# Design review of a minibinder against a Pseudomonas antitoxin

Target, the antitoxin Xre/MbcA/ParS-like toxin-binding domain-containing protein from Pseudomonas: MSGEITPLRRLASGVRLGKSPNRGGVVEKDEIRGRILAREQEMLAQAKNDILGCGDFLPVNSLAQHFNVRAEILTPALVEWEVGNRIFSIEHQGCSLFPCYAFSTQAGLSPYPELKEIISILSPTKDSWSMAFWFFSPNGMLGGKRPRDLFSTDAVRVTLAAQDEVDGIIHG

Starting binder, 66 residues: MSRRERRRAARALLRAKALAYLRRHGIELSDEDREELAEFFVRRGMRYFDRGDSEAFSFFASILDD

Folding the sequences together gives this model.
């Protein structure tokens, strides 16, 4: 007639060993993920700032001033050229920015004709910012030169580099 | 070294760094969760490699050195 009143964590069936569910692992995983994502966001802001700081990309009013043309004429032309893959733009703080290096002034202001094929090759696999980074970055197939500096004078070589880039993405 | 070979090497580097980071900072993670999270970090870092941004790729990899 004695009862057991022990408050101890008794194993009634012997299956309640000291192992708990891995609940702490789920919280730890989310915290580590969040920490790395936060640092990544800081890095992304810096990488975009590097492109913005080099002076290549201008909004339409600054682009028009740079080339000494009227913005009212240039604005609809930029829309038409972008629809036709003759140029690309990036978005920053709600503004479209256009690459100065895309334009020839030889017979009035217009995109270099060689650029259309290169953009058409890259656009299925690259968004606008990725395309900007590709044109900006030294390229091993170009002997360490940047596509932005070479596409207008050696379009064949830059086109091959664009094809290799896309092939590496798809097949790598 | 071809672009494909460079890509494979970059991915292997990120994976090694991610797993090492998780062994230092995720001591209570299961092996399954560690592998899952390592793959998540590898996929994010490879986006920079694939867009041709070697500086961003190197910086992301350096986050995993802590």
């Amino acid at each position: 007639m004695s009862g057991e009143i022990t408050p101890l964590r008794r194993l009634a069936s012997g299956v309640r060993l000291g192992k708990s569910p891995n609940r702490g692992g789920v919280v730890e995983k989310d915290e580590i993920r969040g920490r790395i994502l936060a640092r990544e966001q800081e890095m992304l802001a810096q990488a975009k700032n590097d492109i913005l700081g080099c002076g290549d990309f201008l909004p339409v009013n600054s682009l028009a001033q740079h080339f000494n043309v009227r913005a009212e004429i240039l604005t609809p032309a930029l829309v038409e050229w972008e629809v036709g893959n003759r140029i690309f733009s990036i978005e920053h703080q709600g503004c479209s920015l256009f690459p100065c290096y895309a334009f020839s002034t030889q017979a009035g202001l217009s995109p270099y004709p060689e650029l259309k094929e290169i953009i058409s090759i890259l656009s299925p696999t690259k968004d606008s910012w990725s395309m900007a980074f590709w044109f900006f970055s030294p390229n091993g197939m170009l002997g360490g030169k940047r596509p932005r500096d070479l596409f207008s004078t050696d379009a064949v070589r830059v086109t091959l580099a664009a094809q290799d880039e896309v092939d590496g993405i798809i097949h790598g | 070294m071809s672009r494909r070979e460079r890509r494979r090497a970059a991915r292997a580097l990120l994976r090694a760094k991610a797993l090492a980071y998780l062994r230092r900072h995720g001591i209570e993670l299961s092996d399954e969760d560690r592998e899952e999270l390592a793959e998540f970090f590898v996929r994010r870092g490879m986006r920079y490699f694939d867009r041709g941004d070697s500086e961003a790729f190197s910086f992301f990899a350096s986050i995993l050195d802590d």

The site ran mainly along one target helix, from Glu28 to Leu44, where hydrophobic Ile32, Ile36, Leu37 and Met43 lay among charged side chains. The three-helix binder covered this stretch and also reached target Phe133 and the target's C-terminal end. Nothing was assayed, so every structure and binding effect described here is a computed prediction. Each trial mutated the current lead, initially the starting binder.

1. With aspartate 66 to tyrosine swapped in, the design ended up a weaker predicted binder. The binder's terminal Asp66 had formed a salt bridge with target Arg39, which tyrosine cannot do. That loss may explain the result, but the variant could not be placed reliably on the target.

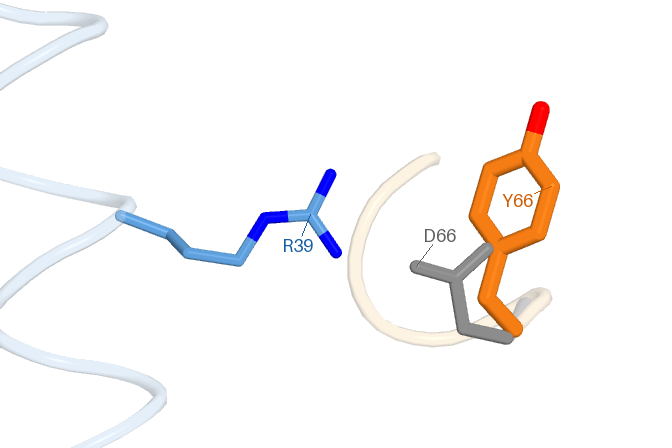
Aspartate 66 to tyrosine, laid onto the earlier pose beside target Arg39, with the old side chain gray, the new one orange and the target blue. The close-ups each come from a single predicted structure, whose polar contacts are dashed; the text counts only contacts that most of the models share.

2. Applied together, glutamate 28 to arginine and phenylalanine 40 to tyrosine were predicted to be neutral and were not kept. In the binder's first loop, Arg28 preserved the backbone hydrogen bond to target Glu28 and removed a like-charge pairing. On helix 2, Tyr40 still met target Arg33 but lost Leu37. The effects may have cancelled, or both may have been small.

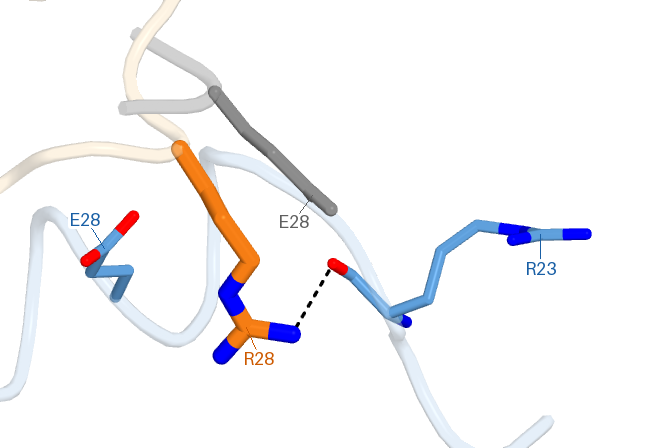
Glutamate 28 to arginine, with target Arg23 and Glu28.

3. Arginine 3 to histidine with arginine 44 to asparagine yielded a looser predicted binder. Binder Arg3 had paired with target Glu165, while binder Arg44 had lain against target Leu37 and paired with Glu40. Losing these salt bridges was a plausible cause, though the variant's pose was uncertain and neither mutation was tested alone.

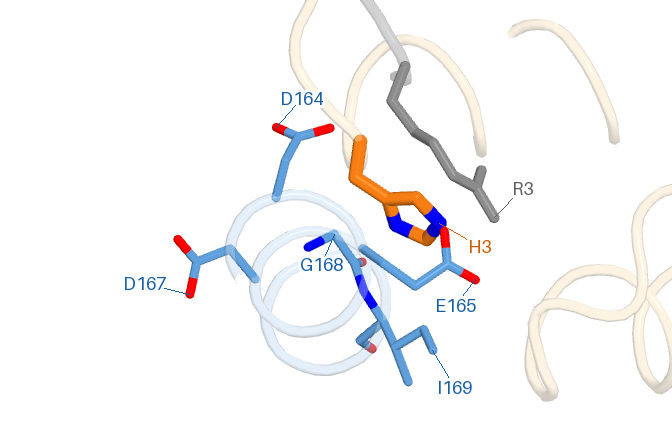
Arginine 3 to histidine, with target Asp164, Glu165 and Gly168.

4. The binder was changed by arginine 4 to glutamine, with no net effect on predicted binding, so the current lead stood. Arg4, on helix 1, had hydrogen-bonded to the backbone of target His171. Glutamine made no lasting contact, suggesting that this bond was dispensable.

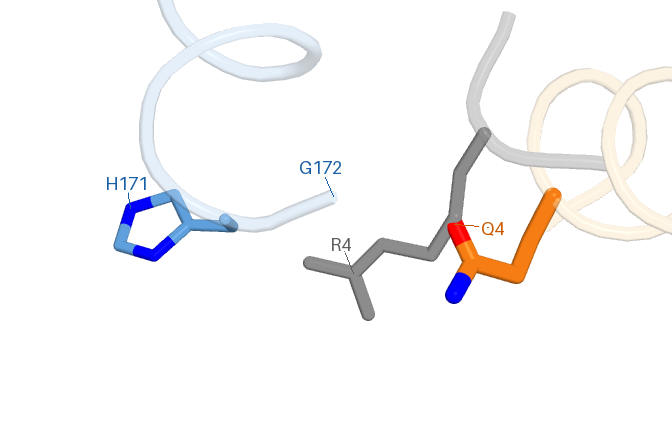
Arginine 4 to glutamine, with target His171 and Gly172.

5. Arginine 4 to serine was evaluated with arginine 51 to leucine, and the variant was predicted to bind more weakly than the current lead. No dependable pose emerged. Arg51, at the end of binder helix 2, had only grazed target Lys126, Ser130 and Glu165. Since position 4 had tolerated glutamine, Leu51 was the likelier cause, though it was not isolated.

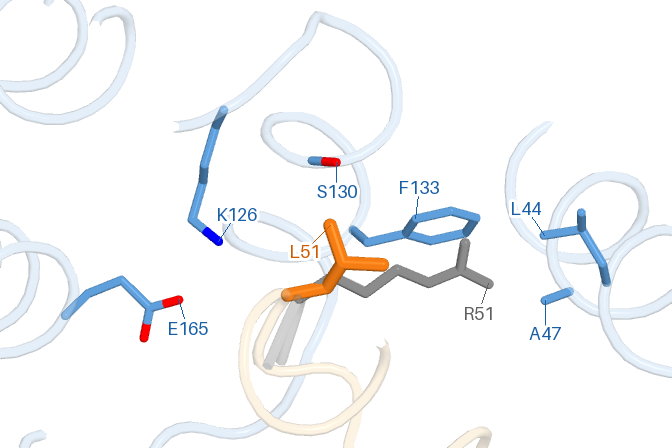
Arginine 51 to leucine, with target Lys126, Ser130, Phe133 and Glu165.

6. For aspartate 53 to glutamate with phenylalanine 59 to arginine, predicted binding moved sharply upward, and the variant became the current lead. In the binder's second loop, the longer Glu53 stayed against target Phe133 and added a hydrogen bond to Ser130. On helix 3, Arg59 kept the contact with target Met43, reached Ala47 and formed a salt bridge with Asp50. Both mutations appeared to add polar bonds without sacrificing packing.

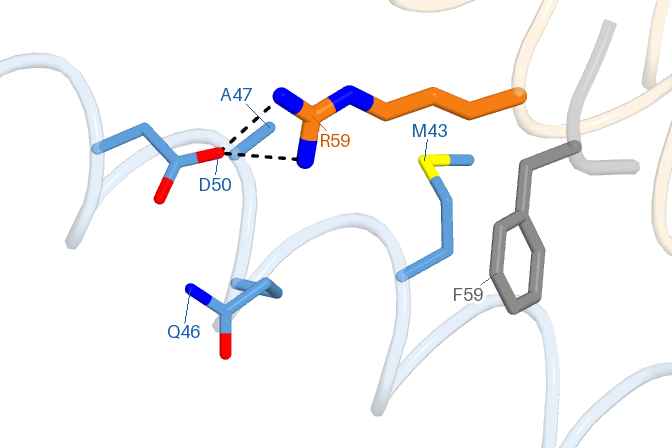
Phenylalanine 59 to arginine, with target Met43, Gln46, Ala47 and Asp50.

7. Swapping in phenylalanine 60 to leucine left predicted binding much like that of the current lead, which stood. Phe60, on binder helix 3, had covered target Ile36, Glu40 and Met43, whereas leucine met only Glu40. The pose shifted and binder Ile63 picked up target Ile36 and Glu40, perhaps compensating.

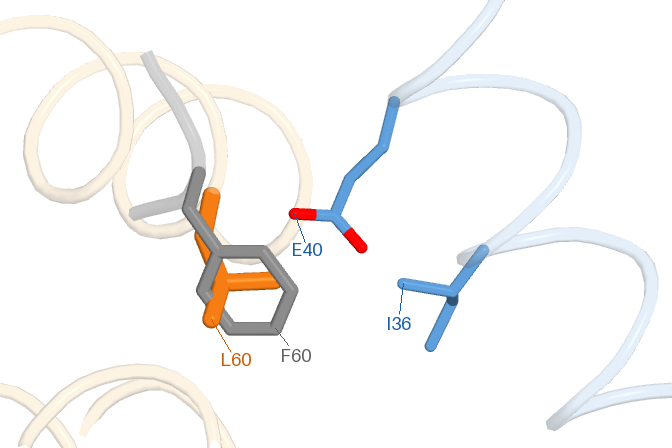
Phenylalanine 60 to leucine, with target Ile36 and Glu40 and the old binder laid onto the new pose.

8. Applied to helix 3, glutamate 55 to phenylalanine and alanine 56 to leucine were predicted to be highly beneficial, and both were carried forward. Glu55 had rested on target Ser137, and Ala56 had scarcely reached target Met43. Phe55 settled among target Ala47, Phe133, Phe136 and Ser137, while Leu56 met target Leu44 and Phe133. The backbones of binder Ser54 and Phe55 also hydrogen-bonded to target Ser137. Together the mutations probably buried a hydrophobic patch that had been poorly covered.

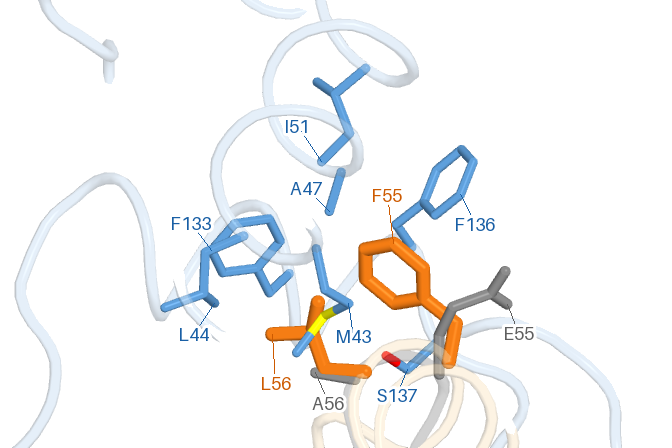
Glutamate 55 to phenylalanine and alanine 56 to leucine, with target Leu44, Ala47, Phe133, Phe136 and Ser137.

9. Glutamate 53 to serine with phenylalanine 55 to glutamate yielded looser modelled binding. The short Ser53 lost target Phe133 and only brushed Ser130. Glu55 kept just target Phe133 from the ring's former contacts, and the backbone bonds to target Ser137 disappeared. A carboxylate probably suited this hydrophobic patch poorly, although the serine may have contributed.

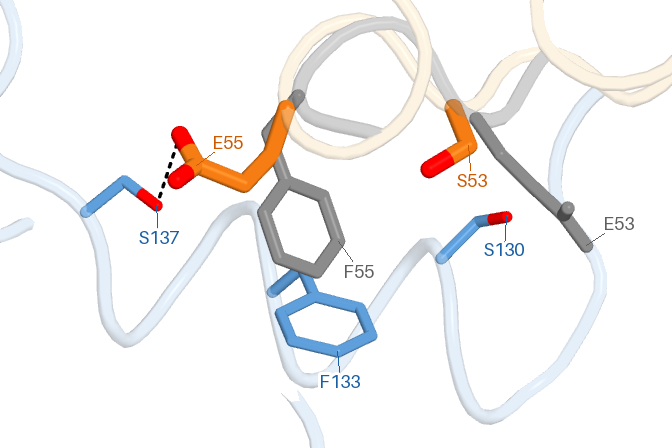
Phenylalanine 55 to glutamate and glutamate 53 to serine, with target Ser130, Phe133 and Ser137 and the old binder laid onto the new pose.

10. The binder was changed by arginine 51 to methionine, and a large predicted impairment followed. Arg51 had hydrogen-bonded through its backbone to target Lys126, whereas methionine held no stable contact. Binder Ser54 and Phe55 also lost their bonds to target Ser137. Arginine may have helped position this whole segment, though its own contact did not explain so large an effect.

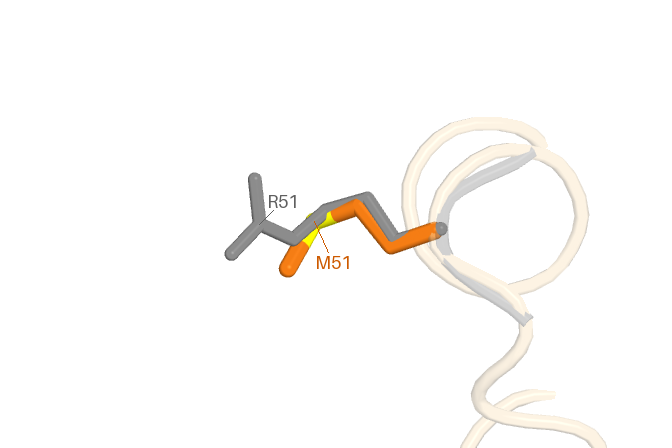
Arginine 51 to methionine, with the old binder laid onto the new pose and no target residue near enough to draw.

11. Isoleucine 27 to threonine and leucine 29 to lysine were evaluated together, and computed binding was weaker than the current lead's. Both loop residues had bonded to target Glu28 through their backbones, and Leu29 had nestled against target Glu28, Lys29 and Ile32. Thr27 offered target Glu28 a hydrogen bond and binder Lys29 offered it a salt bridge. These apparently did not replace the lost backbone bonds and hydrophobic packing.

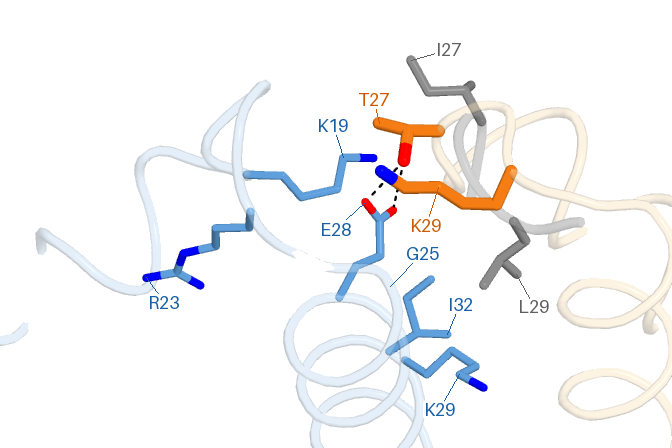
Leucine 29 to lysine and isoleucine 27 to threonine, with target Glu28, Lys29 and Ile32.

12. For isoleucine 63 to tryptophan, the predicted direction of binding was downward. Ile63, on helix 3, had touched target Arg39 and Met43. Tryptophan added target Glu42 and Gln46, but the pose shifted: binder Tyr21 left target Ile36, and binder Ile27 and Glu28 lost their backbone bonds to target Glu28. The bulky ring seemed to gain local contact at the expense of the wider fit.

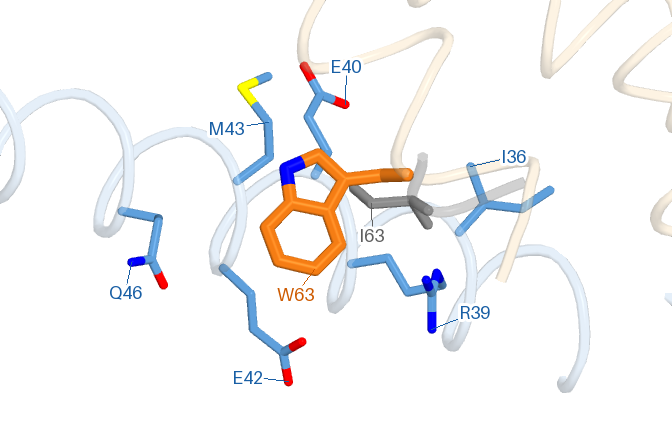
Isoleucine 63 to tryptophan, with target Arg39, Glu42, Met43 and Gln46.

13. With histidine 25 to serine and glycine 26 to tyrosine swapped in, predicted binding ended up about the same, and neither was kept. The original residues, where helix 1 ends, had only skimmed the target. Ser25 made no steady contact, while Tyr26 lay against target Ile32 and hydrogen-bonded to Arg35. A shift in pose cost backbone bonds to target Glu28, possibly offsetting the gain.

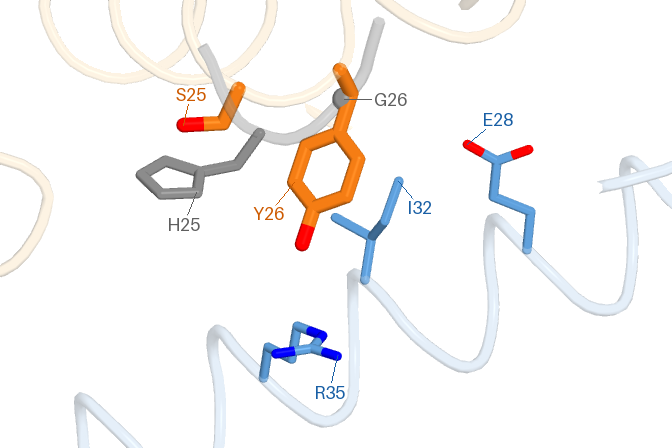
Glycine 26 to tyrosine and histidine 25 to serine, with target Glu28, Ile32 and Arg35.

14. Applied together, glutamate 39 to threonine and arginine 59 to leucine were predicted to be strongly detrimental. Binder position 39, on helix 2, made no lasting target contact in either form. Leu59 still touched target Met43 but could not pair with Asp50, and binder Phe55 slipped off target Ala47. The lost salt bridge was the likeliest cause, although an indirect effect of Thr39 remained possible.

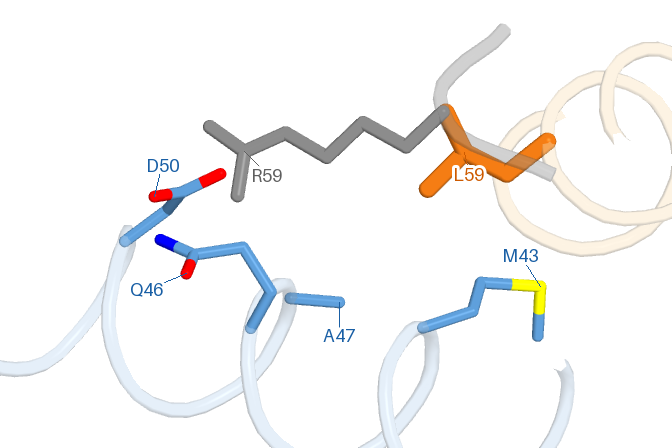
Arginine 59 to leucine, with target Met43, Gln46, Ala47 and Asp50.

15. Arginine 3 to leucine with leucine 56 to phenylalanine yielded a much looser predicted binder. Leu3 gave up a salt bridge, which in the current lead ran to target Asp164. Phe56 added target Met43 and Ala47 to leucine's contacts, but binder Glu53 left target Phe133 and binder Ser54 lost its bond to target Ser137. Crowding by the ring, the lost charge, or both could have been responsible.

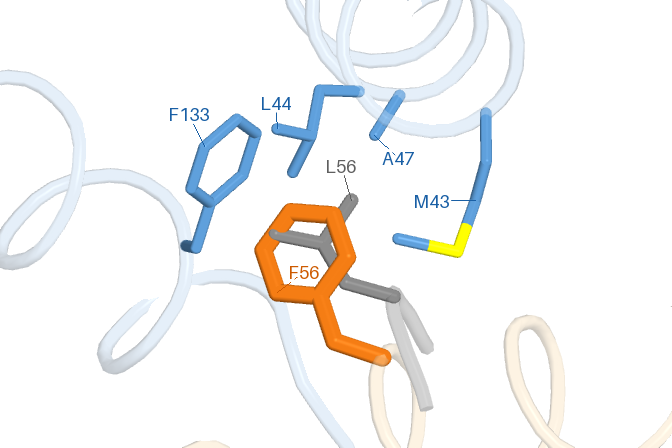
Leucine 56 to phenylalanine, with target Met43, Leu44, Ala47 and Phe133.

16. The binder was changed by histidine 25 to glutamate and tyrosine 48 to asparagine, and predicted binding was impaired. Position 25 stayed peripheral. Tyr48, on helix 2, had hydrogen-bonded to target Glu40 and lain across Met43 and Leu44, whereas the small Asn48 hardly reached Met43. Losing both ring and hydroxyl probably mattered more, though the pair was not separated.

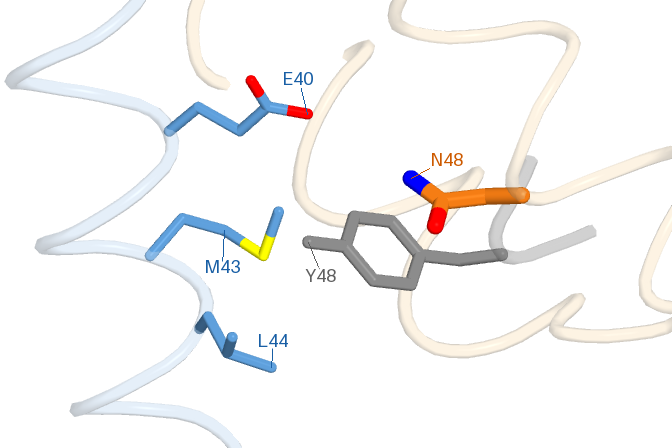
Tyrosine 48 to asparagine, with target Glu40, Met43 and Leu44.

17. Histidine 25 to lysine was evaluated with leucine 56 to methionine, and the variant was predicted to bind far more weakly than the current lead. Met56 kept target Leu44 and Phe133 and added Ala47. Lys25 lost histidine's faint contacts, and nearby binder Ile27 and Leu29 lost their backbone bonds to target Glu28. That loop may have loosened, but the mutated residues' own contacts did not explain the size of the drop.

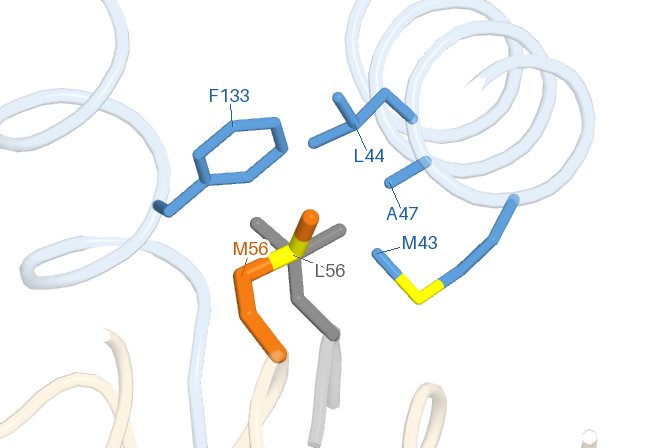
Leucine 56 to methionine, with target Met43, Leu44, Ala47 and Phe133.

18. For arginine 6 to methionine, predicted binding moved upward, and the variant became the current lead. Both side chains rested on target Gly140 from helix 1, and binder Arg51 gained a hydrogen bond to the backbone of target Thr125. An uncharged side chain may have suited the Gly140 loop better, but the unchanged local contact left the reason unclear.

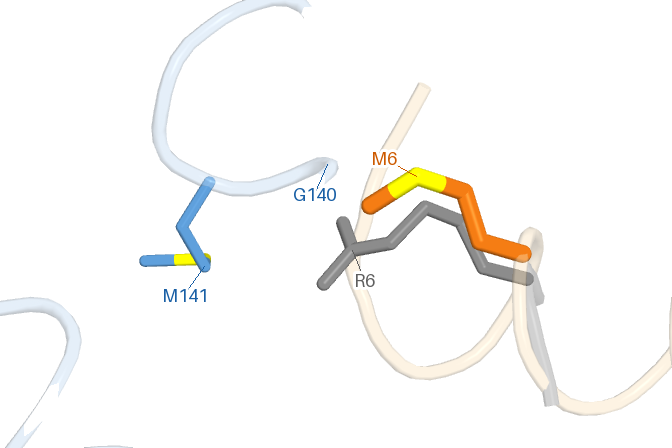
Arginine 6 to methionine, with target Gly140 and Met141.

The best design overall came from trial 18 and carried Met6, Glu53, Phe55, Leu56 and Arg59. It ranked far above the start in predicted binding, with a confidently modelled interface.

Final binder: MSRREMRRAARALLRAKALAYLRRHGIELSDEDREELAEFFVRRGMRYFDRGESFLFSRFASILDD

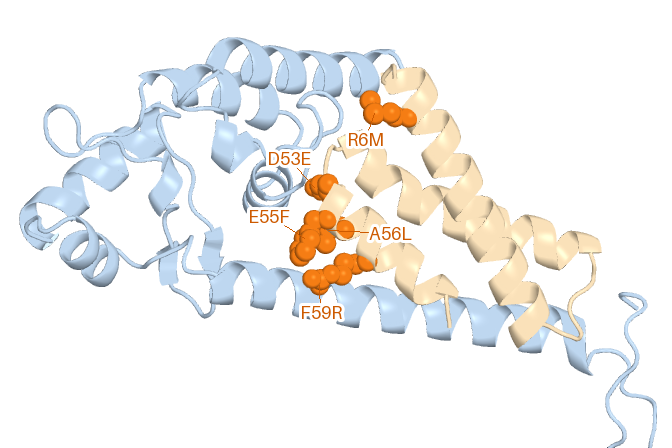
The final complex, with the target pale blue, the binder pale orange and side chains that differ from the start as orange spheres.

The predictions favored hydrophobic cover of the patch around target Leu44, Ala47, Phe133 and Phe136, supplied by binder Phe55 and Leu56. Around it they favored long polar side chains: Arg59 for target Asp50, Glu53 for target Ser130, and Arg51 beside target Thr125 and Lys126. Methionine was preferred to arginine at binder position 6. Along the main target helix, the best design kept binder Tyr48 and Arg44 on target Glu40, and binder Asp66 on target Arg39. Hydrophobic binder Leu29, Leu37 and Phe41 surrounded target Ile32, while the first loop's backbone held target Glu28.

The predictions argued against hydrophobic replacements at binder positions 51 and 59, charge at 29 or 55, a small residue at 48, tryptophan at 63 and tyrosine at 66. Variants replacing binder Arg3, Arg44 or Leu56 also fared poorly. Only the warnings for positions 51, 63 and 66 rested on single mutations. Throughout, added contacts were favored when the existing backbone bonds to target Glu28 and Ser137 survived.